Q: A histidine sits on a helix near the target's C-terminus, with a ring that can pack against a neighbour or hydrogen-bond. What surrounds it, and how does the starting binder meet it? The target is a plasmid stabilization protein from the Parcubacteria group.
Target sequence: MKIIFHRDFHKRYEKMRPSEQKRTDERIRIFQQNRSHPILNNHTLSYPYEGCRSINITGDLRAVFREIAPDVIRFIIAGTHAELYE
Starting binder sequence: DPKEEIKIIEEIIKELKSEYNDFIKVLSKENDKVEELILKLEKKGSKKAKKLLKKAIKLYKKLNKKMDKAPNIYAKTKHILKKEIKELESQ

Modelled complex:
Amino acid sequence: MKIIFHRDFHKRYEKMRPSEQKRTDERIRIFQQNRSHPILNNHTLSYPYEGCRSINITGDLRAVFREIAPDVIRFIIAGTHAELYE
Amino acid sequence: DPKEEIKIIEEIIKELKSEYNDFIKVLSKENDKVEELILKLEKKGSKKAKKLLKKAIKLYKKLNKKMDKAPNIYAKTKHILKKEIKELESQ
Repeated sequence: MKIIFHRDFHKRYEKMRPSEQKRTDERIRIFQQNRSHPILNNHTLSYPYEGCRSINITGDLRAVFREIAPDVIRFIIAGTHAELYE
Repeated sequence: DPKEEIKIIEEIIKELKSEYNDFIKVLSKENDKVEELILKLEKKGSKKAKKLLKKAIKLYKKLNKKMDKAPNIYAKTKHILKKEIKELESQ
């Protein structure tokens, strides 16, 4: 599995508190091992993120990603529900 | 009076946003507790822990389903109210 991070994901990651960054790293590690792990809540998204999926980081903080090719994952953005659905 | 009706609808939209944010905050807090429980139970691995783990995962899925559907409901309700304001403004 190859993981690519969009600039917008990186920008939001850098604004996270250290504990949130650590949890993000842990969730991506779990994703690489088992993208179906229940803690991830991996699911498809609807408008405005059609074609994307979401995994949970902590609280209501989500990481939004897309499978752009077989086994190639691009994380597009991270955010709380307020930030993602304004 | 259309201006007064618009003002009332604008207050309803403001309250809707507040209620939506509070709803997400409450569910998010409970979700964190259930996540912690799931991770602890996976670590233990006993027969009793595995039984409790299944229940915790079921609750986690239910909480997340509510949180993940809430934005769509909020957006649809807000859209209806904003459309009503536009119609009143055309009077």

A: That histidine is the target's H81. Near it lie the target's G59-D60 turn, R62 and the C-terminal Y85; further off are P38, I39, N41, H43 and N56. The binder lays two helices across this surface. From helix 1, I24 packs on H81 and D60, S28 and D32 hydrogen-bond to the turn's backbone, and E35 forms salt bridges with R23 and R27. From helix 2, Y60 covers P38 and I39, D68 pairs with R62, and P71 packs on H81 and Y85. These structures, and all the binding outcomes below, come from computation, not from experiment.

Q: Take that design as the reference. What happens to binding in the K76N mutant, on helix 2?

A: It likely stays put, so the reference is unchanged. Neither K76 nor N76 holds a lasting contact with the target, which fits a neutral result. The small shifts are elsewhere: the binder's D68 gains a hydrogen bond to H81 but stops packing on H43, and I24 loses H81.

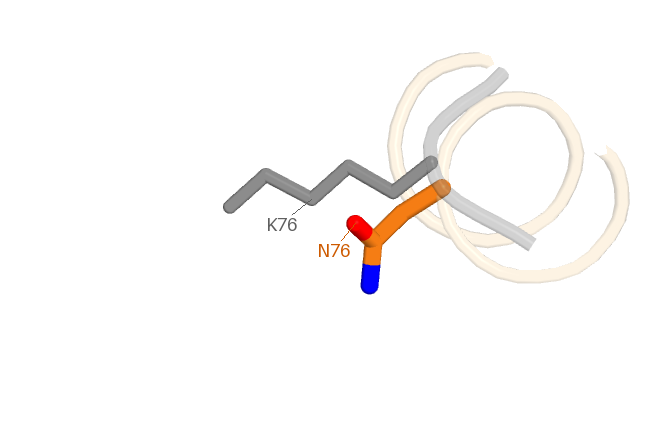
Close-up of K76N, old side chain in gray and new one in orange; no target residue (blue) is near enough to be drawn. Each close-up shows one of several predicted models, with close polar atoms joined by dashes; some don't hold up in repeat predictions, and the text doesn't count them.

Q: Summarise the binding consequence of Y60F, in the middle of helix 2.

A: Unaltered binding, by prediction; the reference stays. Y60 packs on P38 and I39 and hydrogen-bonds to N56 and to the backbone of I39. F60 loses both hydrogen bonds but keeps the packing and adds N41. The retained aromatic ring probably makes up for the missing hydroxyl.

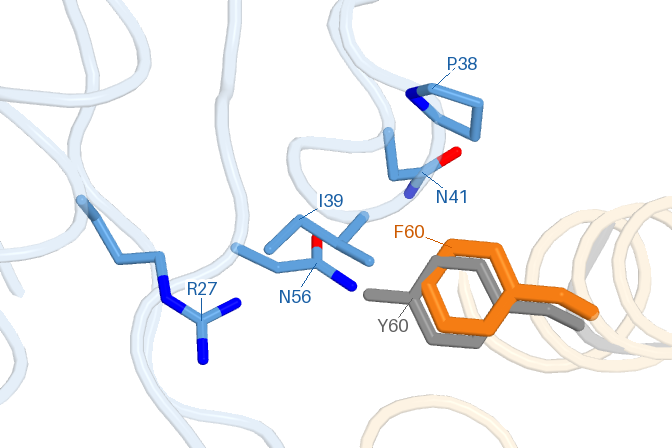
Close-up of Y60F with the target's R27, P38, I39, N41 and N56.

Q: True or false: E42S+I57T, one mutation on each helix, would boost the binder's affinity for the target.

A: False; predicted affinity goes down, and the reference stays. E42 had a hydrogen bond to H37, and I57 packed on P38. Neither replacement settles into a reliable position. Both are smaller, and the pair probably gives up a polar contact and a greasy one, but this mutant can't say which loss matters more.

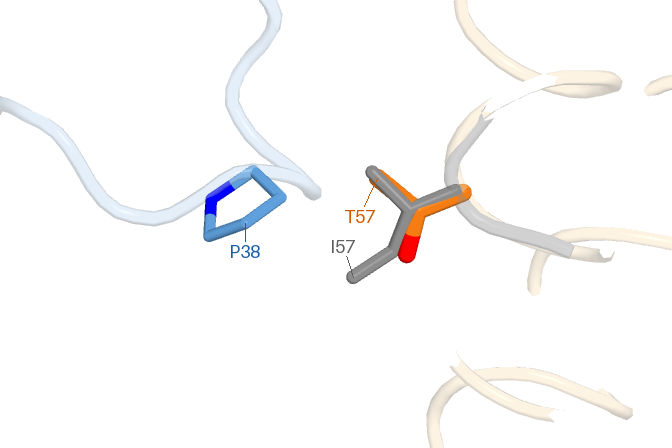
Close-up of the I57T half of the double mutant, with the target's P38.

Q: Does binding survive D68S, further along helix 2, intact?

A: No, it is predicted to weaken, and the reference stays. D68 has a salt bridge with R62, hydrogen bonds to N41 and H43, and packing on H43. S68 has no dependable placement. Serine carries no charge, so it can't replace the salt bridge, a likely part of the loss.

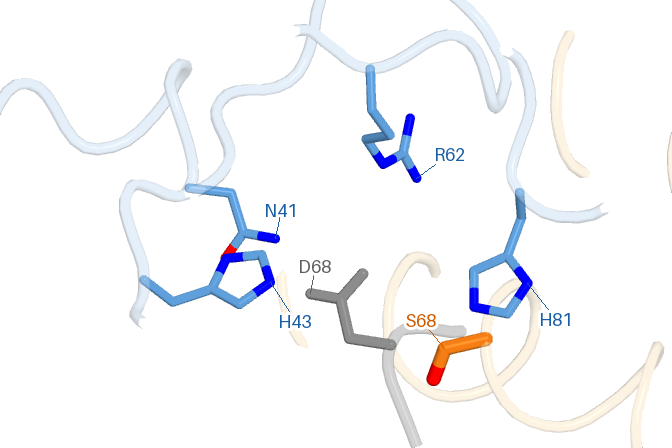
Close-up of D68S with the target's N41, H43, R62 and H81.

Q: Suppose I24V were present on helix 1. Would this binder become a poorer binder of the target?

A: No, about as good as before, by prediction, and the reference stays. V24 still packs on D60 and H81, as I24 did. Valine is only slightly smaller and just as greasy, which probably explains the tolerance, even though S28 loses its hydrogen bond to the backbone of D60.

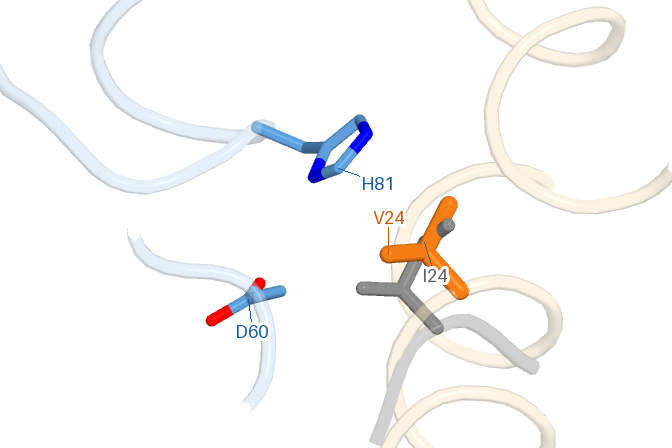
Close-up of I24V with the target's D60 and H81.

Q: What happens to binding in the M67E mutant, on helix 2?

A: It likely goes down, so the reference stays. M67 only grazes G59, R62 and H81. E67 packs on H81 and forms a salt bridge with R62, yet D68 loses its own salt bridge with that arginine, and S28 loses the backbone of D60. The new charge seems to replace an existing attraction, not add to it.

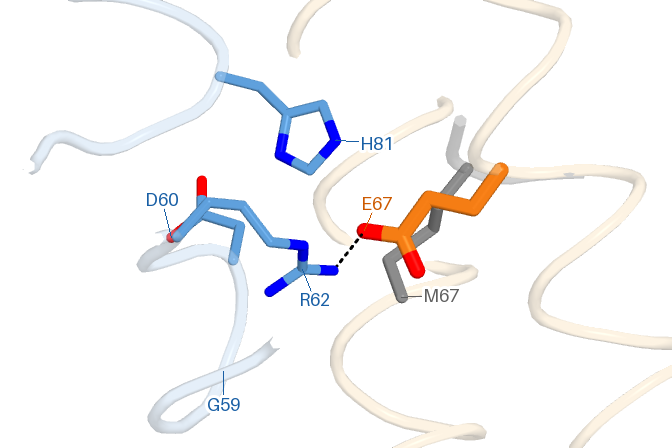
Close-up of M67E with the target's G59, D60, R62 and H81.

Q: Summarise the binding consequence of Y60W.

A: Reduced binding, by prediction; the reference stays. Y60's packing on P38 and I39 and its hydrogen bonds give way to a tryptophan with no trustworthy position. Since Y60F holds level without the hydroxyl, the larger ring is the likelier problem.

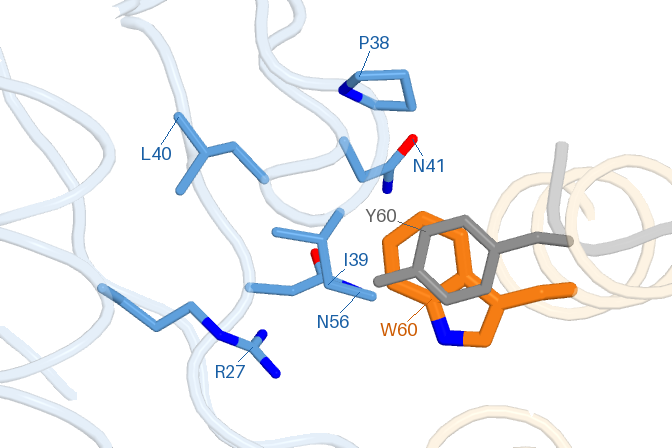
Close-up of Y60W with the target's R27, P38, I39, L40, N41 and N56.

Q: True or false: I24H would boost the binder's affinity for the target.

A: False; predicted affinity stays level, and so does the reference. H24 keeps its packing on H81 but gives up D60. Nearby, Y20 starts to pack on H81 and hydrogen-bond to its backbone, and N31 hydrogen-bonds to the backbone of G59. These gains may offset the loss.

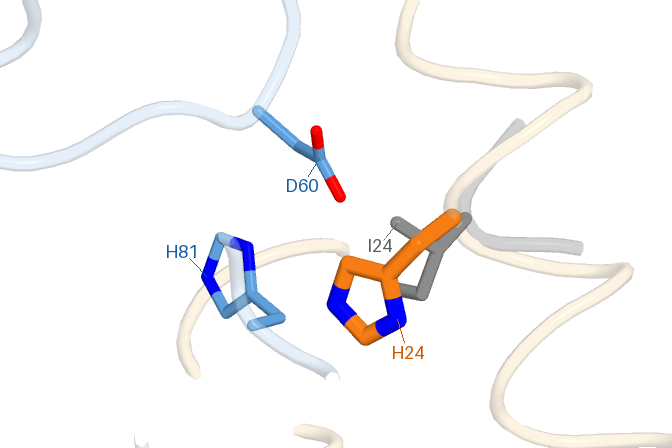
Close-up of I24H with the target's D60 and H81.

Q: Does binding survive Y20F, near the start of helix 1, intact?

A: Yes, and it is predicted to improve by a large margin, so Y20F joins the reference. Y20 makes only glancing contact with H81 and Y85, while F20 packs on both. On helix 2, Y74 now packs on Y85, and A75 and K76 on Y47. D68 loses its salt bridge with R62 and S28 its hydrogen bond to D60's backbone. A less polar ring probably suits this aromatic corner better.

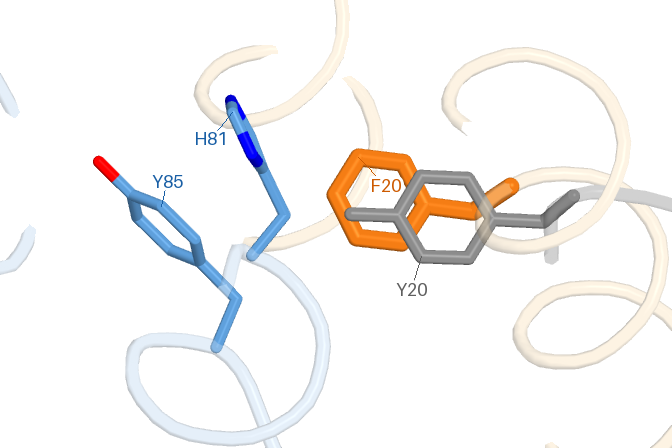
Close-up of Y20F with the target's H81 and Y85.

Q: Suppose N21R were present, right beside it. Would this binder become a poorer binder of the target?

A: Yes, a poorer one, by prediction, and the reference keeps N21. The contacts don't explain why: both N21 and R21 make only fleeting contact with A82, and nothing else changes.

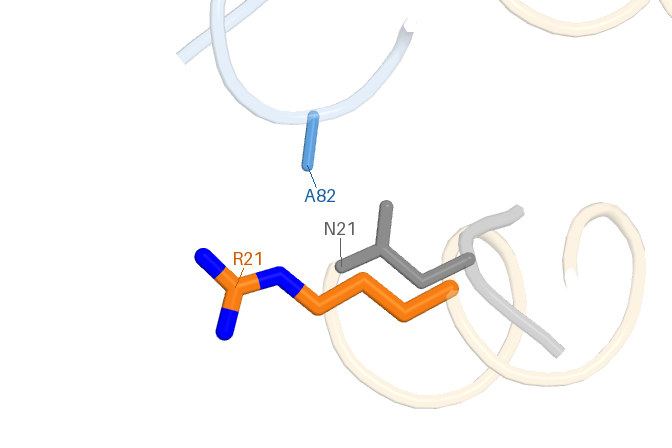
Close-up of N21R with the target's A82.

Q: What happens to binding in the F20Y+K78T mutant, which changes both helices?

A: It likely goes down, by a large margin; the reference stays. Y20 just brushes H81, and the packing of Y74, A75 and K76 disappears. T78 lacks the hydrogen bonds K78 made to the backbone of Y85 and E86. F20Y undoes the earlier gain, so it probably contributes, but K78T's share is not isolated.

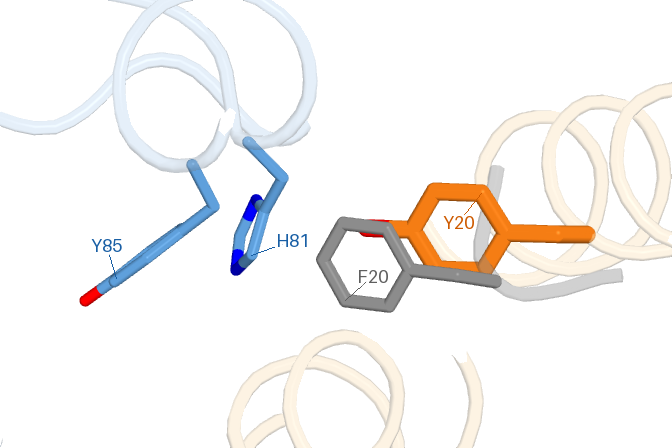
Close-up of the F20Y half of the double mutant, with the target's H81 and Y85.

Q: Summarise the binding consequence of S28K, on helix 1.

A: Strongly reduced binding, by prediction; the reference stays. S28 packs on D60, and K28 packs on both D60 and G59. D68 also regains its salt bridge with R62, while E35 loses the one with R23. The added contacts don't account for the drop; lysine's bulk at the turn may be the cost.

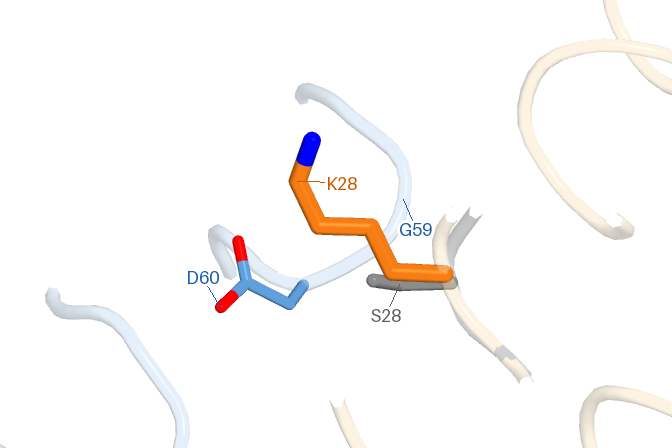
Close-up of S28K with the target's G59 and D60.

Q: True or false: N64S, on helix 2, would boost the binder's affinity for the target.

A: False; predicted affinity goes down sharply, and the reference stays. S64 still packs on N41 and hydrogen-bonds to N56, just as N64 does. Y60 stops packing on P38, though K61 starts to. Serine's smaller size may leave this area less well filled, but the contacts explain little of so large a loss.

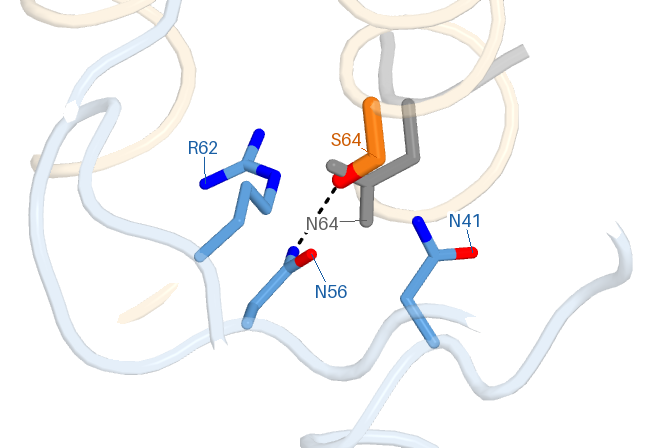
Close-up of N64S with the target's N41, N56 and R62.

Q: Does binding survive E42M, on helix 1, intact?

A: No, it is predicted to weaken, and the reference stays. E42 makes only slight contact with H37 here, whereas M42 packs on it. Meanwhile Y60 loses its packing on P38. Exchanging a charged side chain for a greasy one probably doesn't suit this polar spot.

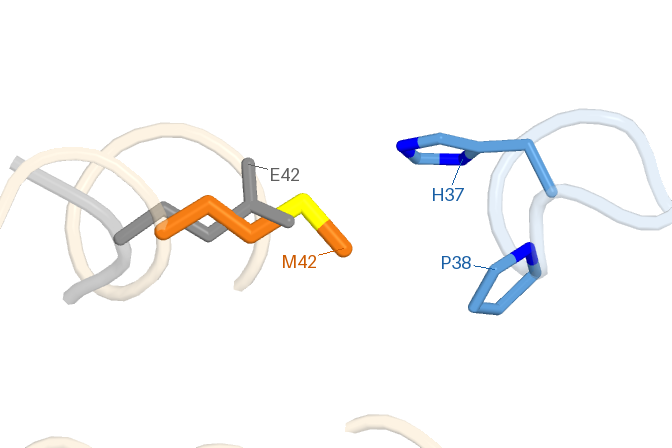
Close-up of E42M with the target's H37 and P38.

Q: Suppose Y60E were present. Would this binder become a poorer binder of the target?

A: Yes, a much poorer one, by prediction; the reference stays. E60 holds no lasting contact, so the packing on P38 and I39 and the hydrogen bonds to N56 and I39's backbone all go. E35 also loses its salt bridges with R23 and R27. A charged chain is probably a poor match for the greasy P38-I39 patch.

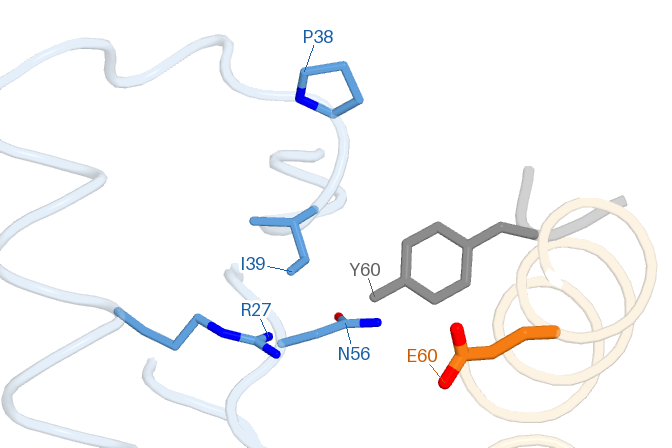
Close-up of Y60E with the target's R27, P38, I39 and N56.

Q: What happens to binding in the M67Q mutant?

A: It likely goes up, and M67Q joins the reference. M67 merely skims R62 and H81, while Q67 hydrogen-bonds to R62 and to the backbone of G59. S28 and N72 gain hydrogen bonds to the backbones of G59 and Y47, though I24 stops packing on D60. An uncharged polar side chain seems to fit here.

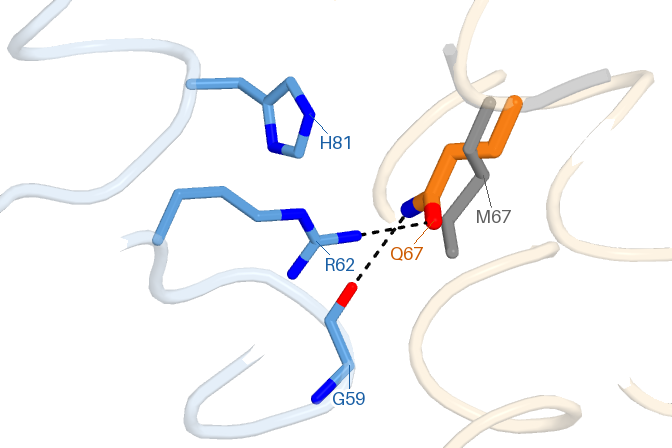
Close-up of M67Q with the target's G59, R62 and H81.

Q: Summarise the binding consequence of L27T+E35G, both on helix 1.

A: Enhanced binding, by prediction, and both mutations join the reference. The contacts don't readily explain it. Position 27 touches nothing steadily before or after, and G35 gives up salt bridges with R23 and R27 and most of its contact with I39. L39 now packs on I39 in place of I38, and N31 packs on G59. Neither mutation can be credited alone.

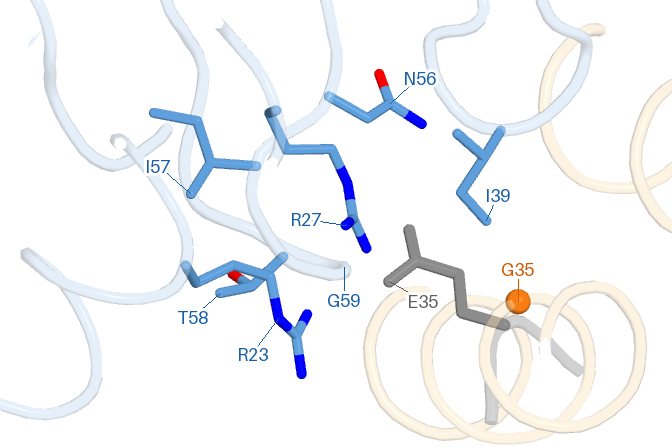
Close-up of the E35G half of the double mutant, with the target's R23, R27, I39, N56, I57, T58 and G59.

Q: True or false: Q67L would boost the binder's affinity for the target.

A: False; predicted affinity goes down sharply, and the reference stays. L67 packs on G59, and its backbone hydrogen-bonds to H81, but Q67's side-chain hydrogen bonds to R62 and G59's backbone are gone. Leucine's side chain can't form them, which probably hurts.

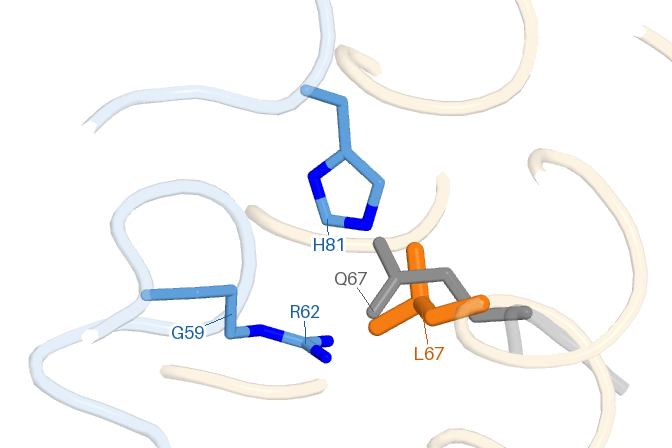
Close-up of Q67L with the target's G59, R62 and H81.

Q: Which design is the best overall, then?

A: The reference carrying Y20F, M67Q and L27T+E35G, predicted to bind far better than the start.
Final binder sequence: DPKEEIKIIEEIIKELKSEFNDFIKVTSKENDKVGELILKLEKKGSKKAKKLLKKAIKLYKKLNKKQDKAPNIYAKTKHILKKEIKELESQ

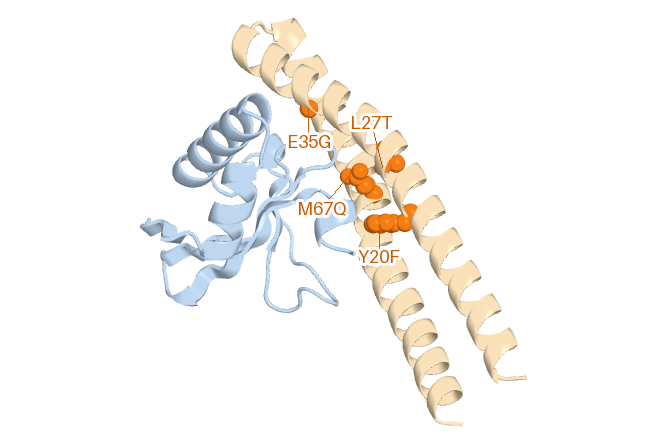
The whole final complex, target in pale blue and binder in pale orange, with side chains that differ from the start as orange spheres.

Q: What does this target want from a binder?

A: The predictions favor an aromatic, hydroxyl-free side chain at position 20, where F20 packs on H81 and Y85. Position 24 is forgiving: isoleucine, valine and histidine rank alike. Beside the G59-D60 turn, they favor small S28 over lysine, and at 67 they favor glutamine, with methionine behind it and glutamate or leucine poor choices.

Over P38 and I39, position 60 wants a tyrosine or phenylalanine ring; tryptophan and glutamate both lose. Its neighbours favor N64 over serine and D68 over serine, facing N41, H43 and R62. Near H37, E42 is preferred to methionine, while I57's value on P38 is suggested only by a double mutant. K78, which reaches the backbone of Y85 and E86, is likewise supported only by a paired change.

What to avoid is bulk or charge where a modest side chain already fits, and greasy replacements where hydrogen bonds do the work. Two cautions remain: a new contact often fails to bring a predicted gain, and the salt bridges from position 35 look dispensable, though only alongside L27T.